# Mutating a nanobody against NFAT activation molecule 1

A loop lysine, long, flexible and positively charged at its tip, stands out at this site on the Ig-like V-type domain of human NFAT activation molecule 1. The binder designed against this target is a nanobody, whose recognition loops are CDR1, CDR2 and CDR3. Nothing here is measured: every structure and outcome is a computed prediction.

Target sequence: LPIMASLANTAISFSCRITYPYTPQFKVFTVSYFHEDLQGQRSPKKPTNCHPGLGTENQSHTLDCQVTLVLPGASATGTYYCSVHWPHSTVRGSGTFILVR

Starting nanobody: EVQLVESGGGLVQPGGSLRLSCAASGFNIDDDTIYWVRQAPGKGLEWVATIFDIFGLKYYVDSVKGRFTISRDNAKKSLYLQMNSLRAEDTAVYYCARDDDDDAGNPRKFEEFQYRGQGTLVTVSS

Here is the predicted structure of the unmutated complex.
């Protein structure tokens, strides 16, 4: 679990790495993000611009998805997750903790 | 409290149509992944359709493509499945289900979804 720190109202980026087989079942997906605050409250999911790239059929592929945020204050402190949406399943990453001061 | 309630099932002849409804409460249907799944007599659960409203995307199992349409009405907090050109093999109990994606890296089986309703029976018979 990566740990990051941010000053309020400055840009910070977290990333998630998505490894998937380049097959018809898995090569189409979208990525969203959300966070959990220190109280365990989960934010709504928001879209990203992350999209699967071109690949070689039946080979393993990796997308490094970077999400850039400007966080307003200490209340935004928490764990930030990517969520990957395939047609038949959704999986979230392990998260990045961001302390905001 | 999260609750999902299916309705709209019934007896219909082959080639007929039904509209299933799923009423949601206790969560924001707009930003969750919601599925229609079905269970034919004596069989396991089968995924039918998915809507990802934040992306405007809809997906269907191949056997229902062109016949079924998933939709949602955010004002009514409701999910719908319009089923046309029904066939005998569509006979099943239909459930709407919410995906619980809180487990990192571990996709869940449909039987493990925390939130689904009691189901609504669709019988397609002449």
């Amino acid at each position: 679990l990566p740990i990051m720190a941010s000053l309020a109202n400055t840009a910070i980026s977290f990333s998630c790495r998505i490894t998937y087989p380049y097959t018809p079942q898995f090569k189409v997906f979208t990525v969203s993000y959300f966070h959990e605050d220190l109280q365990g409250q989960r934010s709504p999911k928001k879209p990203t611009n992350c999209h699967p790239g071109l690949g070689t059929e039946n080979q393993s592929h990796t997308l490094d998805c970077q999400v850039t945020l400007v966080l307003p204050g200490a209340s935004a402190t928490g764990t930030y997750y990517c969520s990957v949406h395939w047609p038949h399943s959704t999986v979230r990453g392990s998260g990045t903790f961001i302390l905001v001061r | 409290e999260v609750q999902l309630v299916e309705s709209g099932g019934g007896l219909v002849q082959p080639g007929g149509s039904l509209r299933l409804s799923c009423a949601a409460s206790g969560f924001n249907i707009d930003d969750d992944t919601i599925y229609w799944v079905r269970q034919a007599p004596g069989k396991g659960l089968e995924w039918v359709a998915t809507i990802f409203d934040i992306f405007g995307l809809k997906y269907y199992v191949d056997s229902v493509k062109g016949r079924f349409t998933i939709s949602r009405d955010n004002a009514k907090k409701s999910l719908y499945l319009q089923m046309n050109s029904l066939r005998a093999e569509d006979t099943a109990v239909y459930y709407c289900a919410r995906d619980d994606d809180d487990d990192a890296g571990n996709p869940r089986k449909f039987e493990e979804f925390q939130y689904r309703g009691q189901g609504t029976l669709v019988t397609v018979s002449s």

Numbering runs sequentially along each chain and follows no antibody scheme. Target residues are always labelled as such; all other residues, and all mutations, belong to the binder.

Trial 1. Q: Does D103->S + A104->I give better predicted affinity than the starting design has? A: Yes, predicted affinity improves. The starting nanobody has no reliable placement on the target, whereas the variant docks. In CDR3, S103 forms a backbone-to-backbone hydrogen bond with target R92, a strand residue, and I104 rests against target S94. Isoleucine offers more packing surface than alanine, which may help seat the loop, although the mutations are not tested separately. The variant becomes the best design so far.

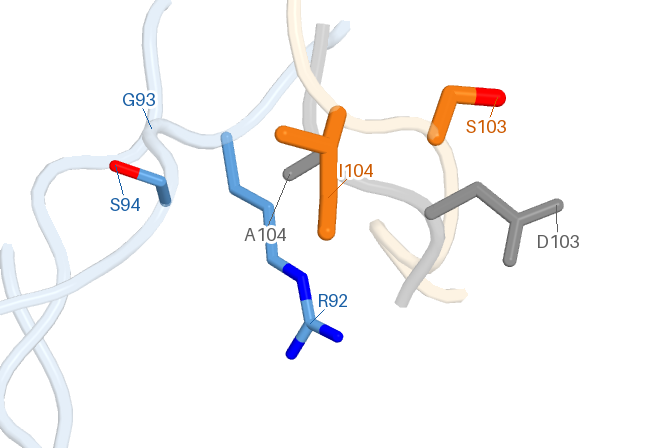
D103->S + A104->I beside target R92, G93 and S94, with old side chains gray, new ones orange and target residues blue. In every panel, a dashed line is a polar contact in that particular model; the text counts only contacts that most of the models share.

Trial 2. Q: Rank F55->T + S103->N against the best design so far: which is predicted to bind more strongly? A: The existing design is. Its F55, in CDR2, lies against target T30, V31, S32 and P47, while S103 pairs with the backbone of target R92. The variant cannot be placed with confidence, so it is unclear which mutation costs more. Neither is kept.

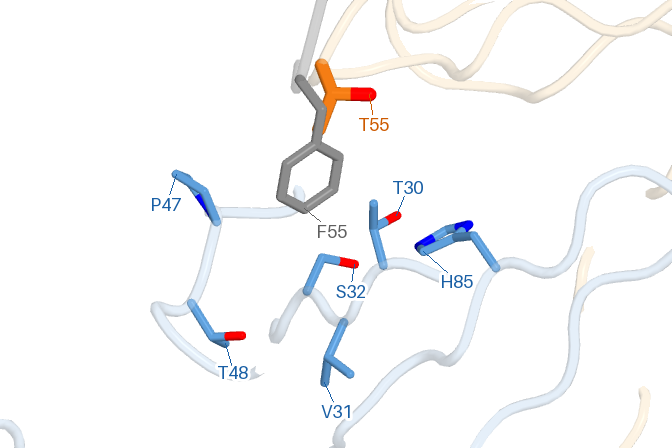
F55->T with target T30, V31, S32 and P47.

Trial 3. Q: Is D31->V + I54->D expected to raise binding? A: No, it is expected to lower it. D31 in CDR1 touches target P44, and I54 in CDR2 covers target K45, K46 and P47. After mutation, no dependable docking emerges. Aspartate may look suited to a nearby lysine, but it probably cannot replace isoleucine's nonpolar packing along this loop.

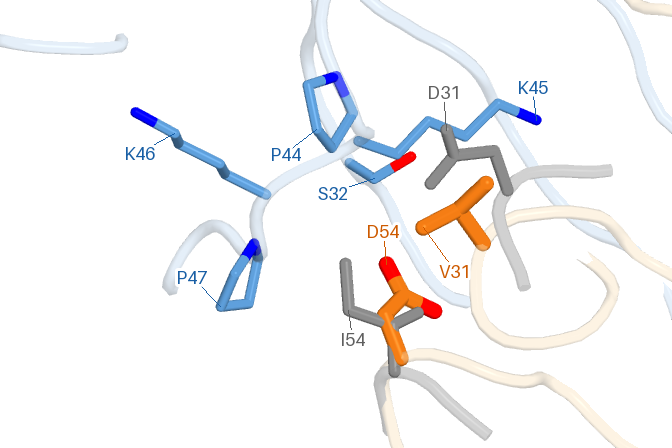
D31->V + I54->D near target P44, K45, K46 and P47.

Trial 4. Q: Does D100->Q + D101->W improve on the modelled affinity of the best design so far? A: No, modelled affinity is poorer. In CDR3, D100 makes a backbone hydrogen bond to target R42. D101 forms a salt bridge with target K45 and hydrogen bonds to target S83 and, through backbone, target R92. Bulky, neutral tryptophan cannot reproduce that charge pairing, which may be why the variant's placement is uncertain.

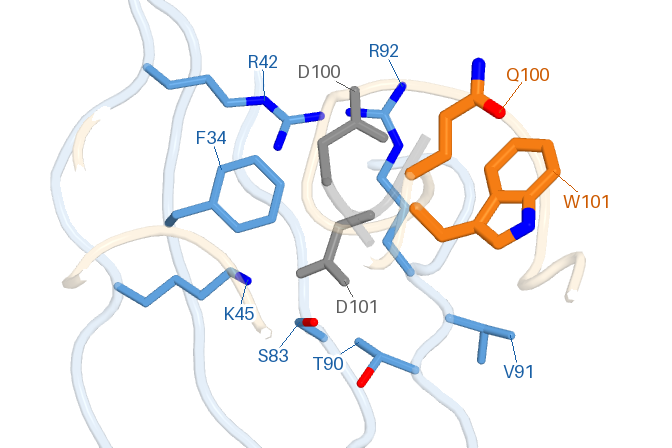
D100->Q + D101->W, laid onto the earlier design's pose, with target R42, K45, S83 and R92.

Trial 5. Q: Which ranks as the stronger binder, D99->K + D101->P + D102->A + N106->S or the best design so far? A: The existing design is predicted to be stronger. D101 and D102 form salt bridges with target K45 and R42 respectively, while D99 grazes target T90 and N106 grazes target V91. The variant has no settled pose. Stripping negative charge from CDR3 plausibly makes it a poorer match for this basic patch.

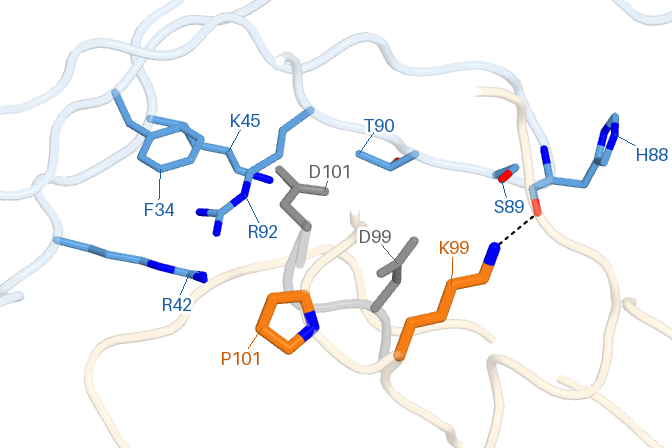
D99->K and D101->P among target R42, K45, T90 and R92.

Trial 6. Q: Does D32->Y + D100->N raise predicted binding? A: It does. D32 only brushes target K45, whereas Y32 lies against target R42, and aromatic rings often pack well with arginine. N100 retains the backbone hydrogen bond to target R42, so that bond needs no acidic side chain. The salt bridge to this arginine also passes from D102 to D101. Any of these shifts may contribute, and both mutations are carried forward.

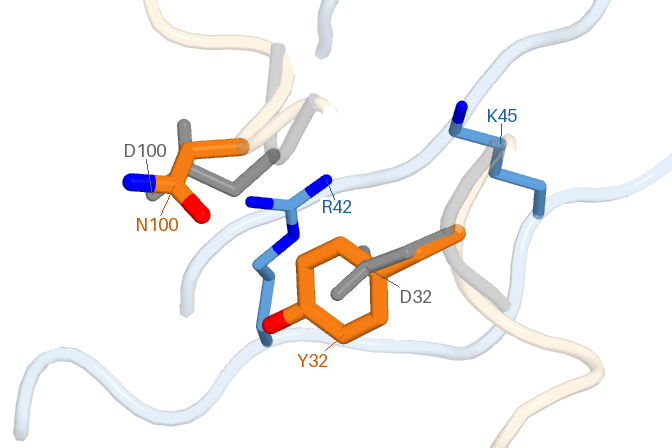
D32->Y + D100->N next to target R42 and K45.

Trial 7. Q: Does Y35->F + D99->R + D101->F + F110->W give better computed affinity than the best design so far? A: No, computed affinity is far poorer, and no clear docking remains. Phenylalanine lacks the hydroxyl with which Y35 bonds to target T90, and the carboxylate with which D101 engages target R42, K45 and S83. Those losses are plausible causes, though larger side chains at 99 and 110, previously just touching target T90 and H88, could also interfere.

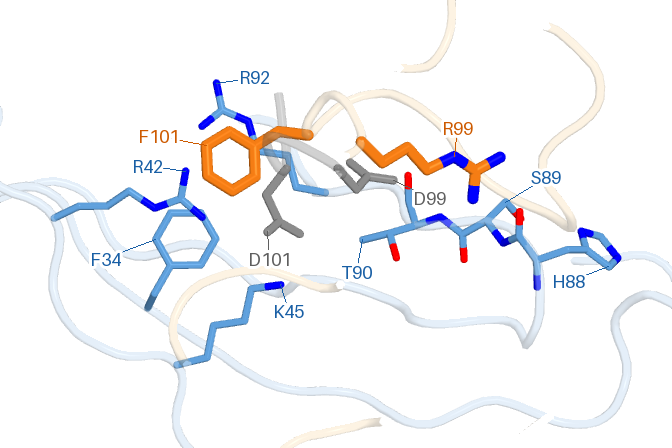
D99->R and D101->F, laid onto the earlier design's pose, with target F34, R42, K45 and T90.

Trial 8. Q: Rank T33->R + F55->N against the best design so far: which binds more strongly in the model? A: The existing design, by a wide margin. T33 sits lightly against target K45, H85 and T90, and F55 covers the patch around target V31 and P47. The variant finds no convincing position. Arginine may crowd the interface or repel target K45, while asparagine gives up the ring's packing surface.

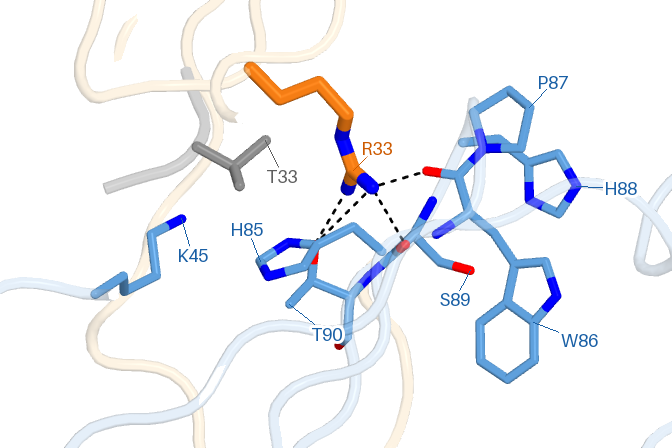
T33->R with target K45, H85, W86 and T90.

Trial 9. Q: Is Y32->V + D99->K + S103->V + P107->N predicted to raise binding? A: No, predicted binding falls sharply. The mutations affect Y32 against target R42, D99 near target T90, S103 at the backbone of target R92, and P107 against target S89 and V91. With so much altered and no trustworthy pose for the variant, the contacts cannot single out a cause.

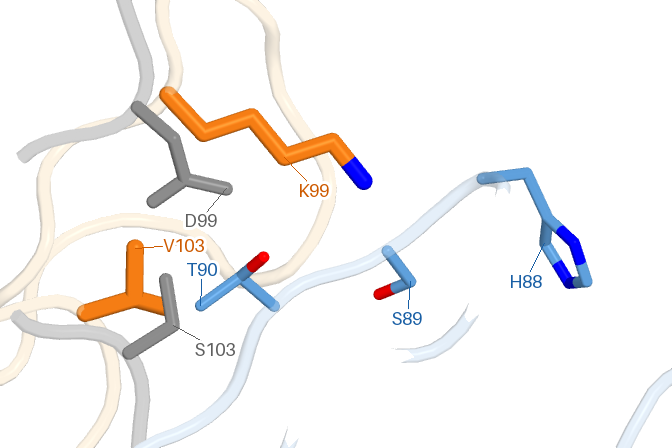
D99->K and S103->V alongside target H88, S89 and T90.

Trial 10. Q: Does Y35->F + Y59->W give better predicted affinity than the best design so far? A: No, predicted affinity is poorer. F35 still leans on target H88 but loses the hydrogen bond to target T90. W59 keeps the contact with target P87 and adds target V28, while F52 now reaches target W86. The added packing brings no net benefit, which suggests that the Y35 hydroxyl matters, although tryptophan may have its own cost.

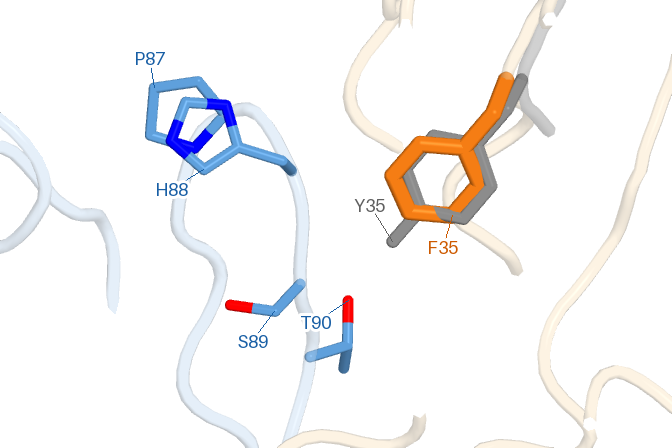
Y35->F beside target P87, H88, S89 and T90.

Trial 11. Q: Which is expected to bind more strongly, D31->W + N100->S or the best design so far? A: The existing design, by far. D31 skims target R42, P44 and K45, and N100 makes its backbone hydrogen bond to target R42. The variant cannot be reliably positioned. A small acid may suit this basic loop better than a large ring does, or serine may change how CDR3 folds.

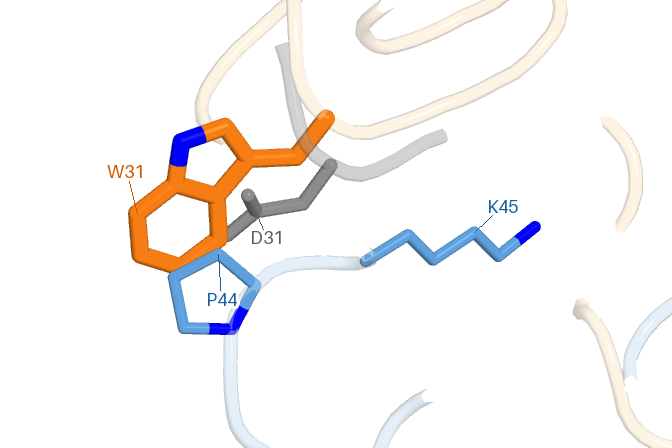
D31->W near target P44 and K45.

Trial 12. Q: Does D31->W + Y35->S raise modelled binding? A: It doesn't; modelled binding drops steeply, and the docking becomes uncertain. Serine has a hydroxyl but is probably too short to replace Y35 against target H88 or in the bond to target T90. D31->W again puts bulk beside target P44 and K45, so the loss cannot be assigned to position 35 alone.

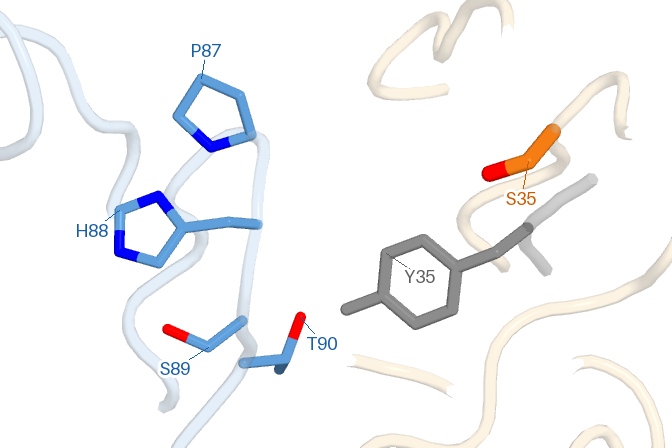
Y35->S with target P87, H88, S89 and T90.

Trial 13. Q: Does T50->Q + P107->L improve on the computed affinity of the best design so far? A: No, computed affinity is much poorer. T50 in CDR2 hydrogen bonds to the backbone of target P87, and P107 nestles against target S89 and V91. The variant has no well-defined pose. Glutamine may be too long for that bond, and leucine lacks the backbone constraint with which proline may shape CDR3.

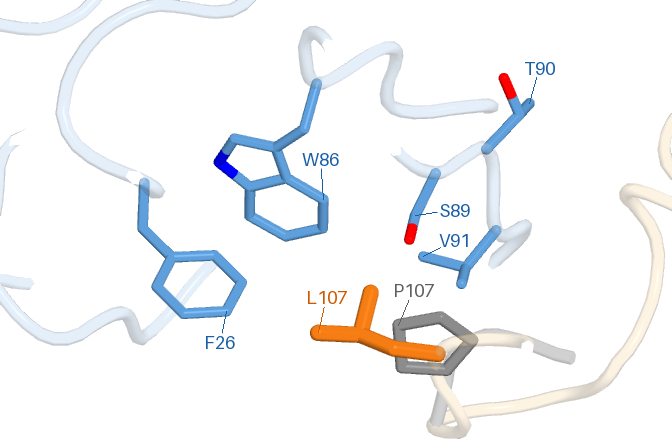
P107->L among target W86, S89, T90 and V91.

Trial 14. Q: Rank D31->T + D101->N against the best design so far: which is the stronger predicted binder? A: The existing design is. N101 keeps the hydrogen bond to target S83 and contacts target T90 and R92, but the salt bridges with target R42 and K45 disappear. T31 engages target P44 and K45 more closely than D31 does, and I104 gains packing against target G93 and S94. Because asparagine nearly matches aspartate in shape, a loss despite these gains points to the charge at 101, without proving it.

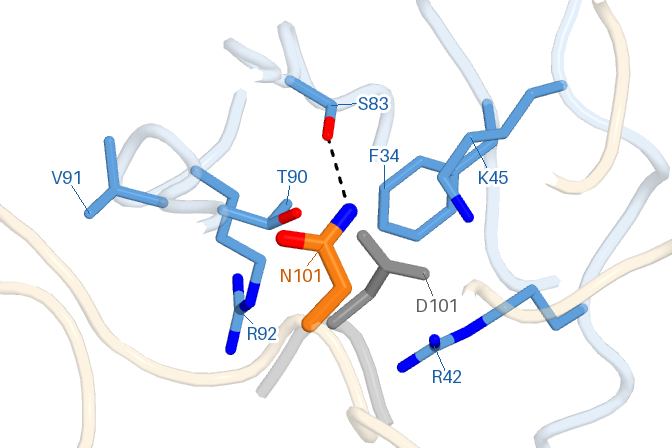
D101->N with target R42, K45, S83, T90 and R92.

Trial 15. Q: Applied to the present best design so far, does F55->T + S103->N raise predicted binding? A: It doesn't; it lowers it, as in trial 2. This time a pose is available. N103 preserves the backbone bond with target R92, but T55 makes no lasting contact where F55 covers target T30, V31, S32 and P47. New packing by T50 on target P87 and by F52 on target W86 and P87 apparently does not compensate.

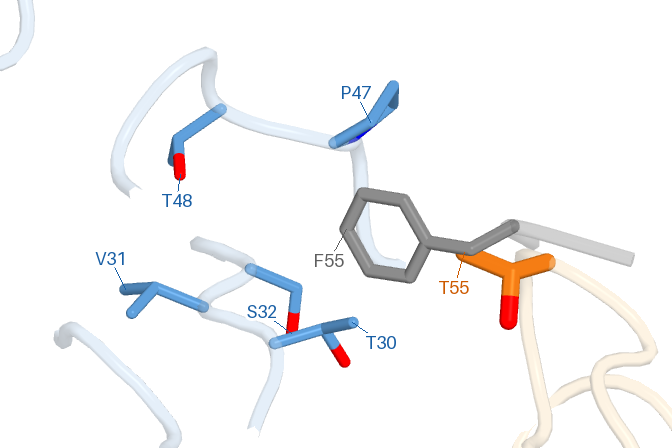
F55->T beside target T30, V31, S32 and P47.

Trial 16. Q: Does D30->G + F52->N + I54->V + F55->T give better predicted affinity than the best design so far? A: Yes, predicted affinity is far better. Position 52 exchanges packing against target H85 for a hydrogen bond to target T30, which T55 also touches in place of the broader F55 contact. V54 keeps target K45 and P47 but releases target K46, and D99 gains a hydrogen bond to target T90. Position 30 has no persistent contact before or after. The smaller CDR2 side chains may fit as a set, which would explain why threonine works here, although the absence of S103->N also separates this from trials 2 and 15. All four mutations are carried forward.

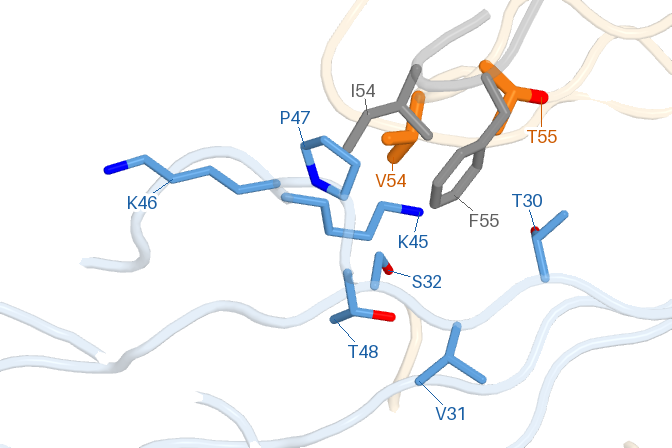
I54->V and F55->T with target T30, S32, K45 and P47.

Trial 17. Q: Which binds more strongly in the model, Y35->L + F110->T or the best design so far? A: The existing design, by a large margin. Y35 packs against target H88 and bonds to target T90, and F110 lightly touches target H88; neither replacement holds a contact. D101 also shifts its packing from target F34 to target T90. N52 gains target H85 and D99 bonds to the backbone of target T90, but these seem poor substitutes for the aromatic contacts.

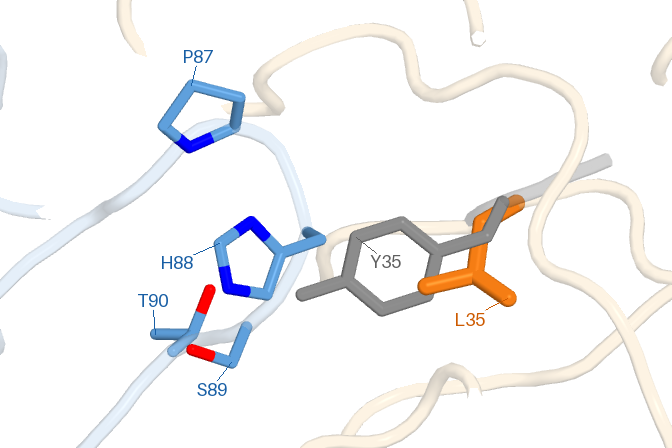
Y35->L near target P87, H88, S89 and T90.

Trial 18. Q: Is V54->Q + D99->N + P107->A + F110->Y expected to raise binding? A: No, it is expected to lower it greatly, and the variant lacks a credible placement. Polar glutamine may pack less well than V54 against target K45 and P47, and alanine less well than P107 against target S89 and V91. The D99 bond to target T90 and the faint F110 contact with target H88 may also suffer, so the cause is unresolved.

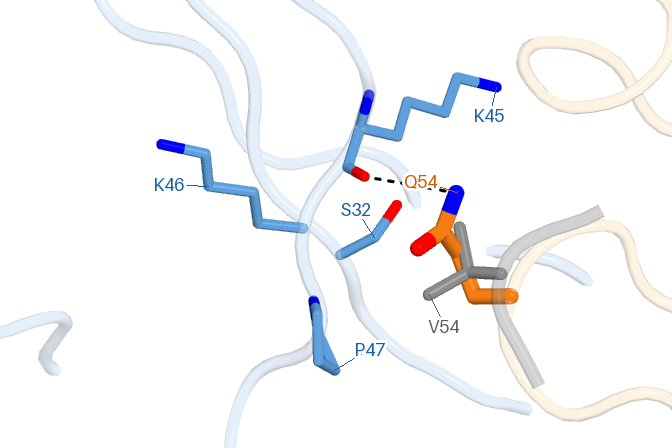
V54->Q with target S32, K45, K46 and P47.

The best design overall comes from trial 16. It carries D30->G + D32->Y + F52->N + I54->V + F55->T + D100->N + D103->S + A104->I and is predicted to bind far better than the start, with moderate confidence in its modelled interface.

Final nanobody: EVQLVESGGGLVQPGGSLRLSCAASGFNIGDYTIYWVRQAPGKGLEWVATINDVTGLKYYVDSVKGRFTISRDNAKKSLYLQMNSLRAEDTAVYYCARDNDDSIGNPRKFEEFQYRGQGTLVTVSS

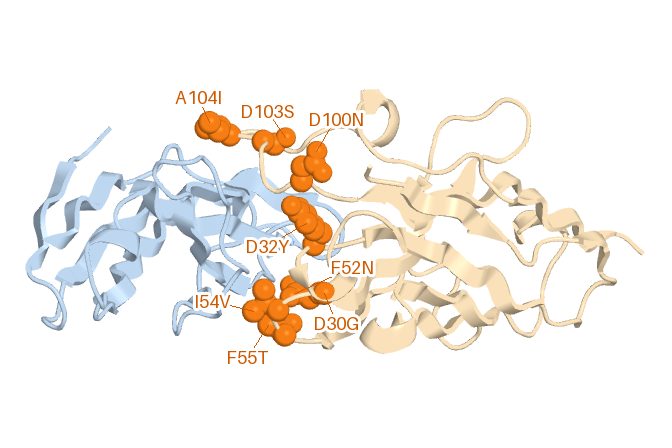
The whole final complex, with the target pale blue, the binder pale orange and side chains that differ from the start as orange spheres.

What the target wants has to be inferred from combinations, since no trial changes a single residue. At the basic patch of target R42 and K45, the predictions favor acidic partners: D101 pairs with both, and D53 with the lysine. Y32 packs against the arginine, while N100 reaches it through a backbone bond.

From target P87 to R92, they favor aromatic packing combined with well-placed hydrogen bonds. Y35 supplies both a ring and a hydroxyl, framework W47 and CDR2 Y59 cover target P87, and T50 and D99 provide short polar side chains. S103, I104 and P107 hold CDR3 along the target strand through backbone pairing and nonpolar contact. Near target T30 and P47, the compact set of N52, V54 and T55 is favored as a group.

The predictions argue against removing the charge at 101, replacing Y35 or P107, putting positive residues at 33 or 99, placing tryptophan at 31, or making 54 polar. They favor shrinking F55 only in the combination that also shrinks its CDR2 neighbors.